User: A glutamate sits on a strand of transcription elongation factor GreA, from Betaproteobacteria, amid other acidic residues and small hydrophobic ones. What suits a nanobody facing this patch?

The target: MEGKLSAAQIIDPTQLDAGGKVVFGATVDLEDENSGDAVTYQIVGEDEADLKQGLINVSSPIARALIGKEEGDTAEVQAPGGVRRYEVVAVRYI

The starting nanobody: QVQLVESGGGLVQAGGSLRLSCTASGYTSSLYRRAWYRQAPGKERELVAAIYRDGYTVYADSVKGRFTISRDNTKNTVSLQMDSLKPEDTAVYYCNARSYSYSLGEIEDFWGQGTQVTVSS

Computed backbone of the complex, before any changes:
């Protein structure tokens, strides 16, 4: 159930039943509902994570809050300053 | 595209009330944020209130407790109820909507023409 996608699982953006669901490999455009600030993350494997480049580990709290969400959903993430609320603005498969 | 049509501006005495309305038409299903901004002479345009698709609302500190943003999804209309108006609220008020454009790969802002609100002392 949990874990990295295996090399045998190929995610092809053109073949996904799209409609904007967040999955491993997706790029997600978010807007913080309080500040209005935008941020973009791509969900990647543990070895590829780099927050400075917007690459978040699939097992991280923010990625887990995003998986399964779709455009128009709200994701809530616990952060040091409290719960952050994000609008899922767009989901892209690049 | 998206067109925003706003109404409800005018002249009102201090302590009075006014209700602004903004109806969206066109491709509105991707709008995730509706907002009101205002611009007084000699000042920058500032956010007054916003409402997100999930109903979460944000207000400028200067209007909290006096202004209320609300939404009627059946008419694609967003309203700003402005109570306890002060001369400092005098400004041109602009309706705003945000969406994401997949064809452009970017967030888009749409603006109404603006409506004057004047609060006399």
């Amino acid at each position: 159930m949990e874990g990295k996608l295996s090399a045998a699982q190929i995610i092809d953006p053109t073949q996904l039943d799209a409609g904007g669901k967040v999955v491993f490999g997706a790029t997600v455009d978010l807007e913080d509902e309080n500040s209005g600030d935008a941020v973009t993350y791509q969900i990647v494997g543990e070895d590829e994570a780099d927050l400075k480049q917007g690459l978040i580990n699939v097992s991280s709290p923010i990625a887990r809050a995003l998986i399964g969400k779709e455009e128009g959903d709200t994701a809530e993430v616990q952060a040091p300053g409290g719960v952050r609320r994000y609008e899922v603005v767009a989901v892209r498969y690049i | 595209q998206v067109q925003l049509v706003e109404s409800g501006g005018g002249l009102v005495q201090a302590g009075g009330s006014l209700r602004l309305s903004c109806t969206a038409s066109g491709y509105t299903s991707s709008l995730y944020r509706r907002a009101w901004y205002r611009q007084a002479p000699g000042k920058e345009r500032e956010l007054v209130a916003a409402i997100y698709r999930d109903g979460y609302t944000v207000y400028a500190d200067s209007v909290k407790g006096r202004f209320t943003i609300s939404r009627d999804n059946t008419k694609n209309t967003v309203s700003l109820q402005m109570d306890s108006l002060k001369p400092e609220d005098t400004a041109v008020y602009y309706c705003n909507a945000r969406s994401y454009s997949y064809s452009l790969g970017e967030i888009e802002d749409f603006w109404g023409q603006g409506t004057q609100v004047t609060v006399s002392s």

Reply: That glutamate is the target's E31, initially contacted by the nanobody's Y32, R33, Y52 and R98. Numbering runs sequentially along each chain, without an antibody scheme. All structures and binding effects here are computed, not measured in a laboratory.

User: What does Y52R do in CDR2?

Reply: It is predicted to improve binding. The tyrosine hydrogen-bonds to target E31 and rests against E31 and E33. Arginine keeps that packing, forms salt bridges with E31 and E87, and hydrogen-bonds to the target's D32 backbone. Nanobody R98 also reaches the backbone of target G36, although R33 loses its salt bridge. Positive charge probably suits this acidic cluster. The mutant becomes the baseline.

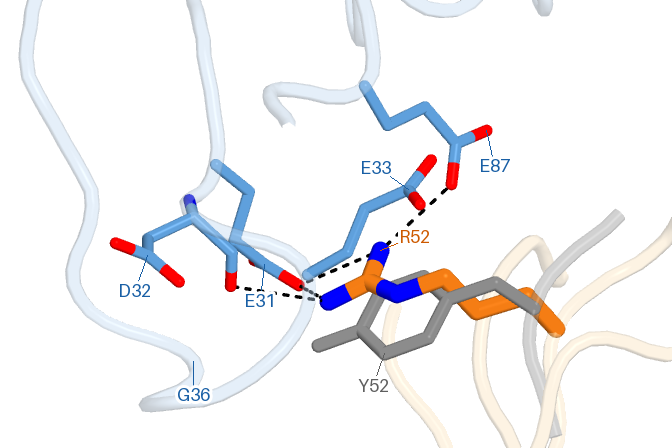
Y52R, with the old side chain gray, the new one orange, and target residues including E31, E33 and E87 blue. Each close-up shows one of several predicted models, with close polar atoms joined by dashes; a bond that most other predictions lack is treated as absent in the text.

User: What about D54S with G105W?

Reply: The pair is predicted to boost binding. Serine removes a negative charge from CDR2 near target E33, while the CDR3 tryptophan lies against target R92 and I94, where glycine makes no lasting contact. Relieved repulsion or added packing could be responsible. Both enter the baseline.

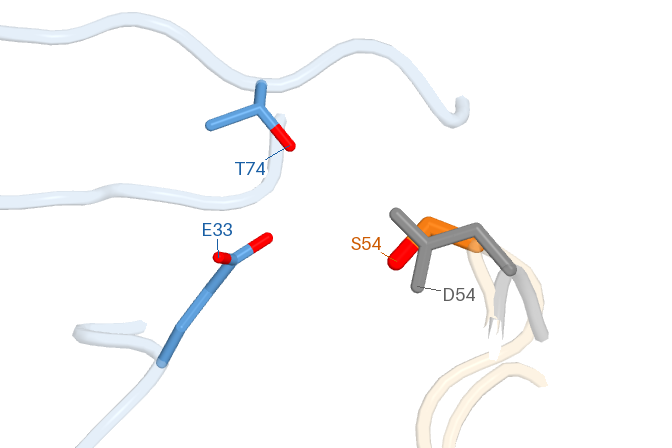
D54S near target E33 and T74.

User: And Y32F, W105G and E106R together?

Reply: This mutant is expected to be a stronger binder. In CDR1, phenylalanine gives up tyrosine's hydrogen bond to target E31 but still covers E31, E87 and V89. Position 105 returns to glycine, losing its packing. Position 106 stays clear of the target, though reversing its charge may suit an acidic surface. No single mutation can take the credit, and all three join the baseline.

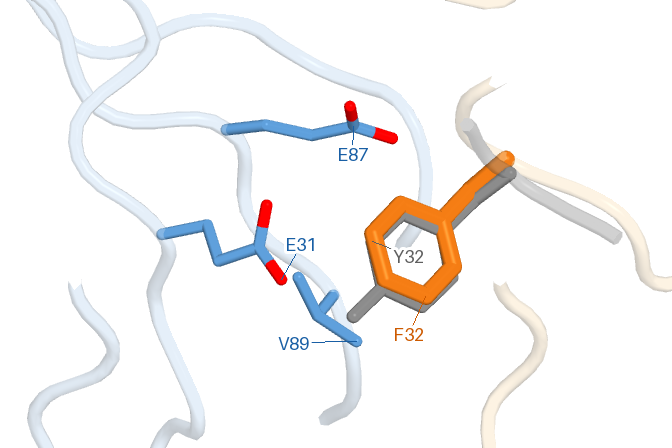
Y32F beside target E31, E87 and V89.

User: How does F32G fare?

Reply: It is predicted to diminish binding sharply. Glycine loses the ring's contacts with target E31, E87 and V89, and nanobody Y102 loses its hydrogen bond to the target's V91 backbone. The ring seems to help seat the wider interface, so the baseline keeps it.

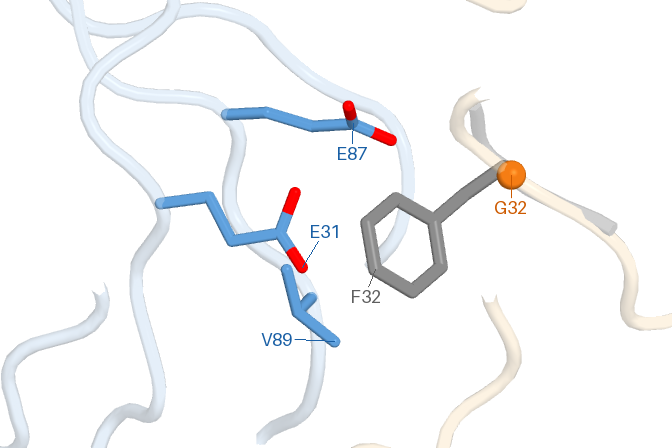
F32G beside target E31, E87 and V89.

User: What happens with I107L in CDR3?

Reply: A weaker binder is expected. Isoleucine nestles against target E31 and V89, whereas leucine only grazes them and A38. The two are the same size, so branching probably determines the fit. Isoleucine stays.

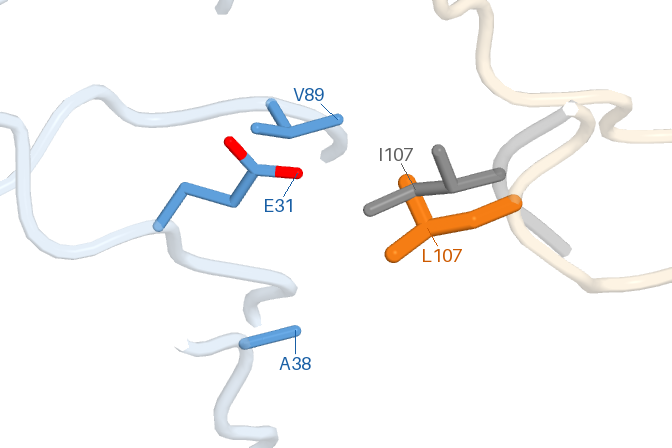
I107L near target E31, A38 and V89.

User: And R98Y, also in CDR3?

Reply: This is predicted to impair binding severely, and the mutant has no reliable modelled placement. Arginine pairs with target E31 and hydrogen-bonds to the G36 backbone. A neutral tyrosine cannot supply that salt bridge, which may explain the loss. The baseline keeps R98.

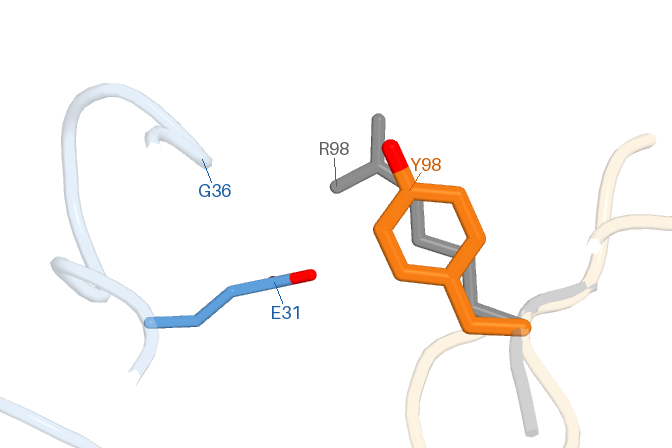
R98Y laid onto the baseline's pose, near target E31 and G36.

User: What if Y100H accompanies I107L?

Reply: The combination is predicted to diminish binding and is dropped. In CDR3, histidine preserves tyrosine's hydrogen bond to target D29 and its packing against D29, V89 and A90. Leucine again makes only glancing contact. Since I107L is unfavorable alone, histidine need not be at fault.

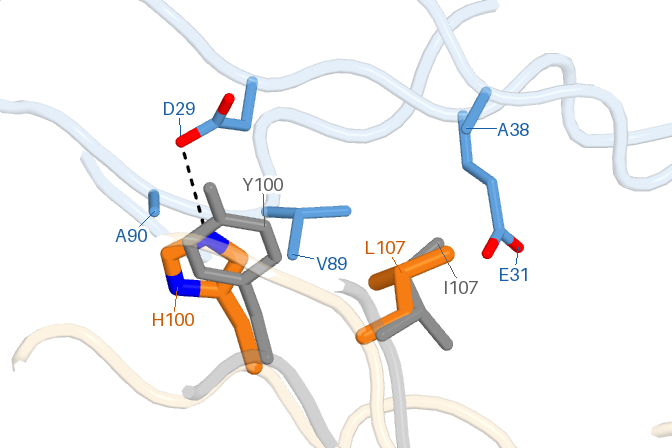
Y100H and I107L near target D29, E31, V89 and A90, with the old binder laid onto the new pose.

User: How about F32L, R52L and I107M?

Reply: The mutant is expected to be a much weaker binder, with no trustworthy docking arrangement. It removes the charge paired with target E31 and E87 and reshapes side chains that cover V89. Any of these could matter, and none is kept.

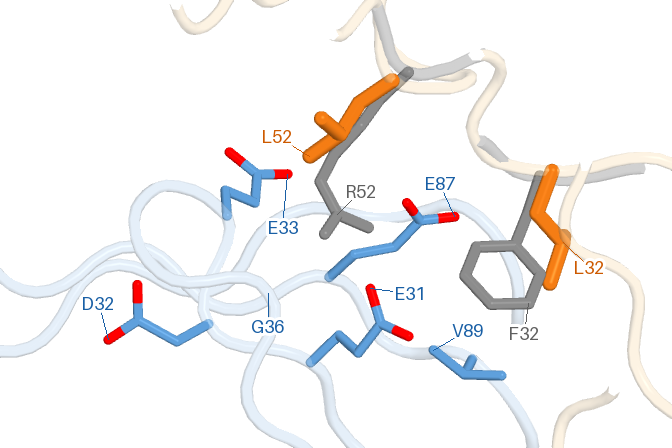
R52L and F32L laid onto the baseline's pose, near target E31, E87 and V89.

User: What does Y56T do in CDR2?

Reply: It is predicted to impair binding. Tyrosine lies across target E33, N34 and R85 and hydrogen-bonds to N34. Threonine also has a hydroxyl but appears too short, merely brushing E33. The baseline retains tyrosine.

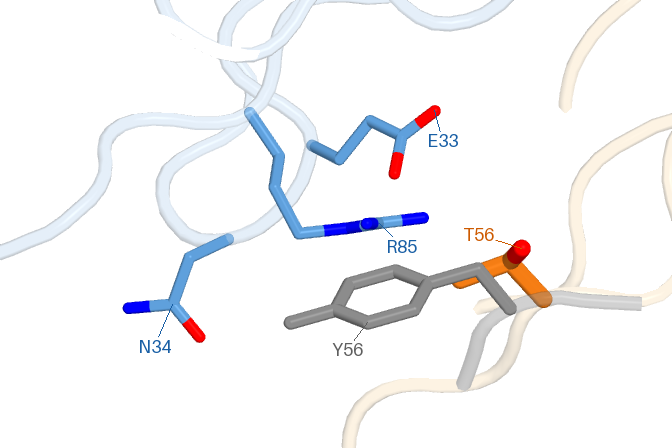
Y56T near target E33, N34 and R85.

User: And R52F, Y56W and Y102A?

Reply: Together they are predicted to diminish binding greatly, leaving the complex's geometry uncertain. Phenylalanine cannot form R52's salt bridges, tryptophan enlarges the ring beside target N34, and alanine removes a CDR3 ring that meets target E71, A90 and R92. Their effects cannot be separated, and the baseline stands.

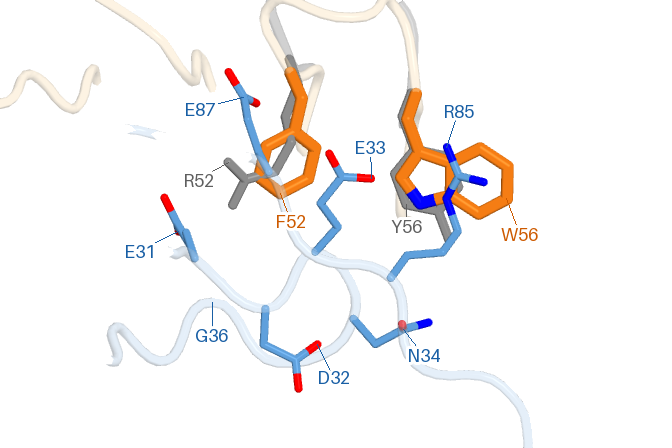
R52F and Y56W near target E31, E33, N34, R85 and E87.

User: What about F32T with R52L?

Reply: A far weaker binder is expected, and no dependable pose emerges. The baseline's phenylalanine and arginine both engage target E31 and E87, so losing the ring, the charge or both plausibly undermines that shared patch. Neither mutation is adopted.

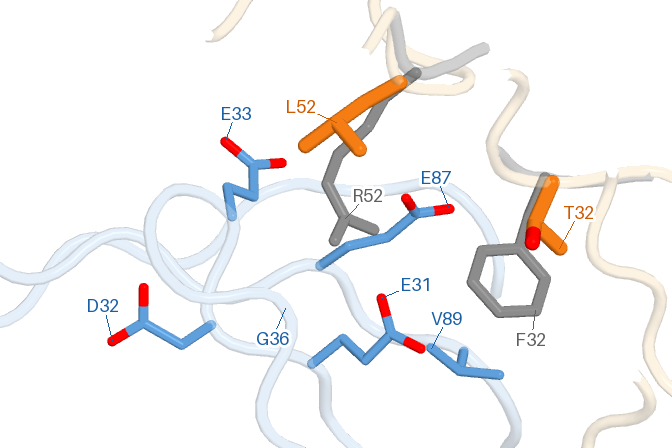
R52L and F32T laid onto the baseline's pose, near target E31, E87 and V89.

User: How does Y100R fare?

Reply: It is predicted to impair binding heavily, with no convincing placement. Arginine might seem a match for target D29, but tyrosine also covers the nonpolar V89 and A90, and the target's positive R92 is nearby. A ring probably fits these mixed surroundings better, so tyrosine remains.

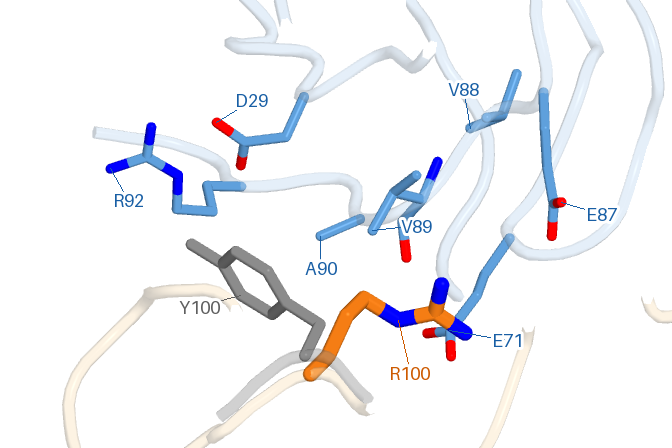
Y100R laid onto the baseline's pose, near target D29, V89, A90 and R92.

User: And V58L, Y100V and Y102V?

Reply: This mutant is expected to be a much weaker binder and cannot be positioned reliably. The new valines lack the tyrosines' reach and their hydroxyls for bonding to target D29 and E71. Leucine also enlarges a CDR2 side chain resting on target N34. The cause is unresolved, and the baseline is unchanged.

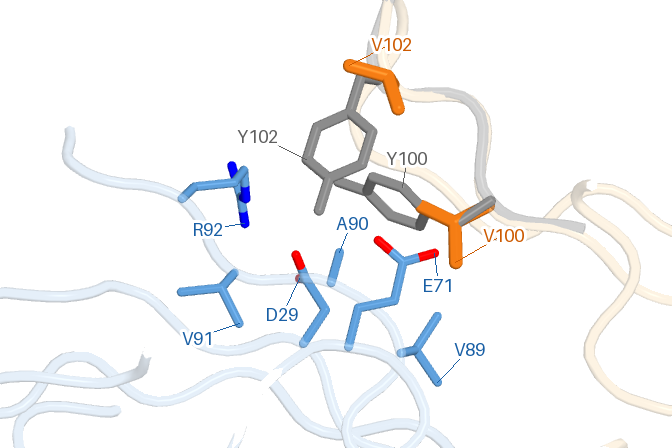
Y100V and Y102V laid onto the baseline's pose, near target D29, E71, V89 and A90.

User: What do S54T, R98F and Y100T do?

Reply: They are predicted to diminish binding steeply, without a credible pose. S54 only skims the target, whereas R98 pairs with target E31 and Y100 spans D29, V89 and A90. The latter two are likelier culprits, given their single mutants, but this is an inference. All are discarded.

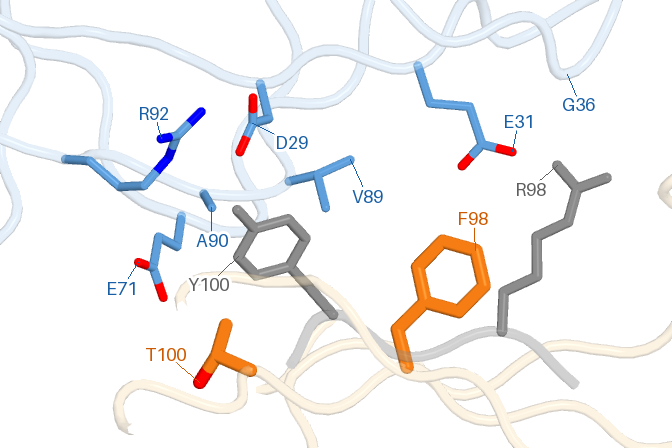
Y100T and R98F near target D29, E31, V89 and A90.

User: What about Y102R?

Reply: It is predicted to leave binding about the same. Tyrosine hydrogen-bonds to target E71 and the V91 backbone and leans on A90 and R92. Arginine trades all this for a salt bridge with E71, while nanobody R53 loses its own bridge to that residue. Gains and losses may cancel. The baseline keeps tyrosine.

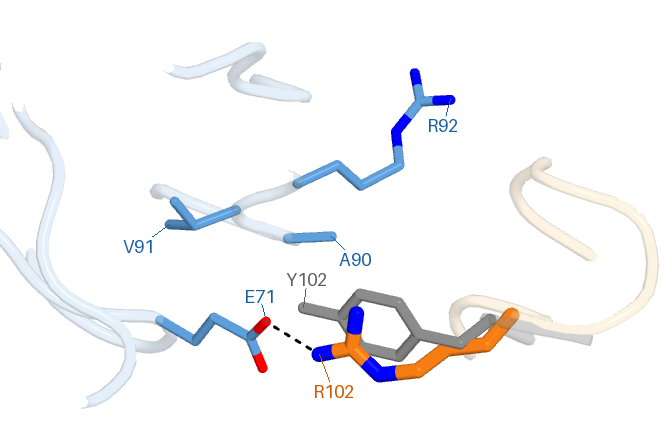
Y102R near target E71, A90, V91 and R92.

User: And V58S with Y100R?

Reply: The pair is predicted to impair binding drastically, and its placement is uncertain. Serine replaces the valine touching target N34, and arginine again replaces the ring over V89 and A90. Y100R alone does comparable damage, so little can be learned about serine. Neither is retained.

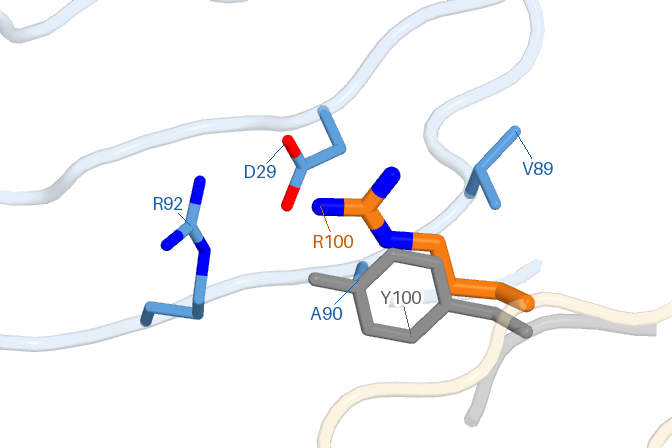
Y100R laid onto the baseline's pose, near target D29, V89, A90 and R92.

User: How do R33K, R52K and Y102W fare?

Reply: A far weaker binder is expected, again without a reliable pose. R33 hardly reaches target E31. At 52, lysine keeps the charge but lacks arginine's broad hydrogen-bonding group for spanning E31, E87 and the D32 backbone. Tryptophan adds bulk beside target A90 and removes tyrosine's hydroxyl. Either change could explain the result, and the baseline stands.

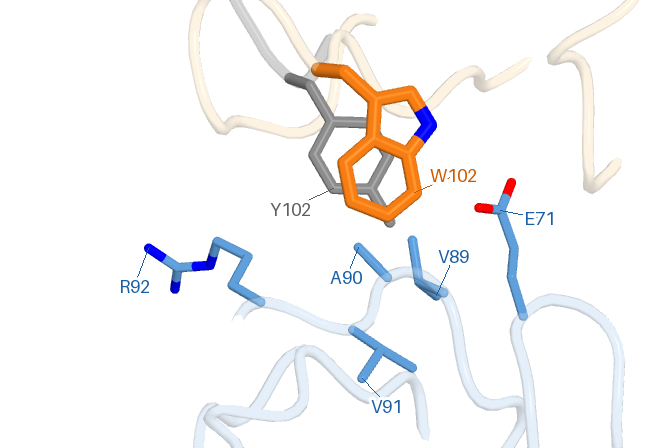
Y102W laid onto the baseline's pose, near target E71, A90, V91 and R92.

User: Which design is best overall?

Reply: The baseline carrying Y32F, Y52R, D54S and E106R. It is expected to be a much stronger binder than the starting nanobody, and its interface is modelled with confidence.

Its sequence: QVQLVESGGGLVQAGGSLRLSCTASGYTSSLFRRAWYRQAPGKERELVAAIRRSGYTVYADSVKGRFTISRDNTKNTVSLQMDSLKPEDTAVYYCNARSYSYSLGRIEDFWGQGTQVTVSS

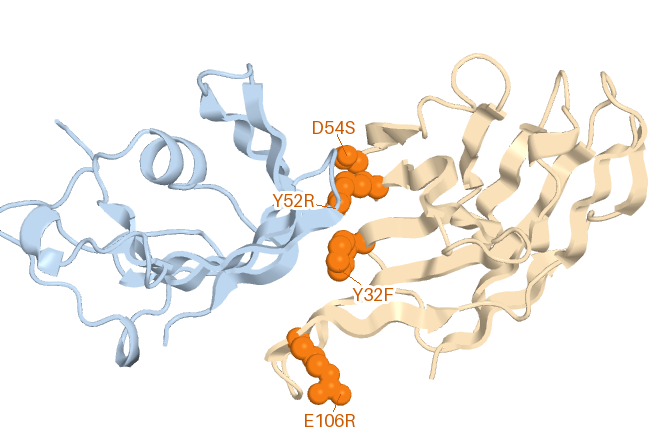
The final complex, with the target pale blue, the nanobody pale orange, and side chains that differ from the start as orange spheres.

User: What does this target want from a binder?

Reply: The predictions favor arginines placed against its acidic residues. Nanobody R52 bridges target E31 and E87, R98 pairs with E31, and R53, never mutated here, meets E71 and E87.

Around these charges, they favor close packing: an aromatic ring at nanobody position 32 and isoleucine at 107 over target E31 and V89, tyrosine at 100 across D29, V89 and A90, and tyrosine at 56 against E33, N34 and R85. Position 102 accepts tyrosine or arginine facing target E71. A neutral residue at 54 and a positive one at 106 may help, though neither mutation appears alone.

The predictions argue against stripping the rings from nanobody positions 32 and 56, neutralizing R98, or putting leucine at 107. They also disfavor arginine at 100, so even on this acidic target, positive charge appears useful only where it fits the local surface.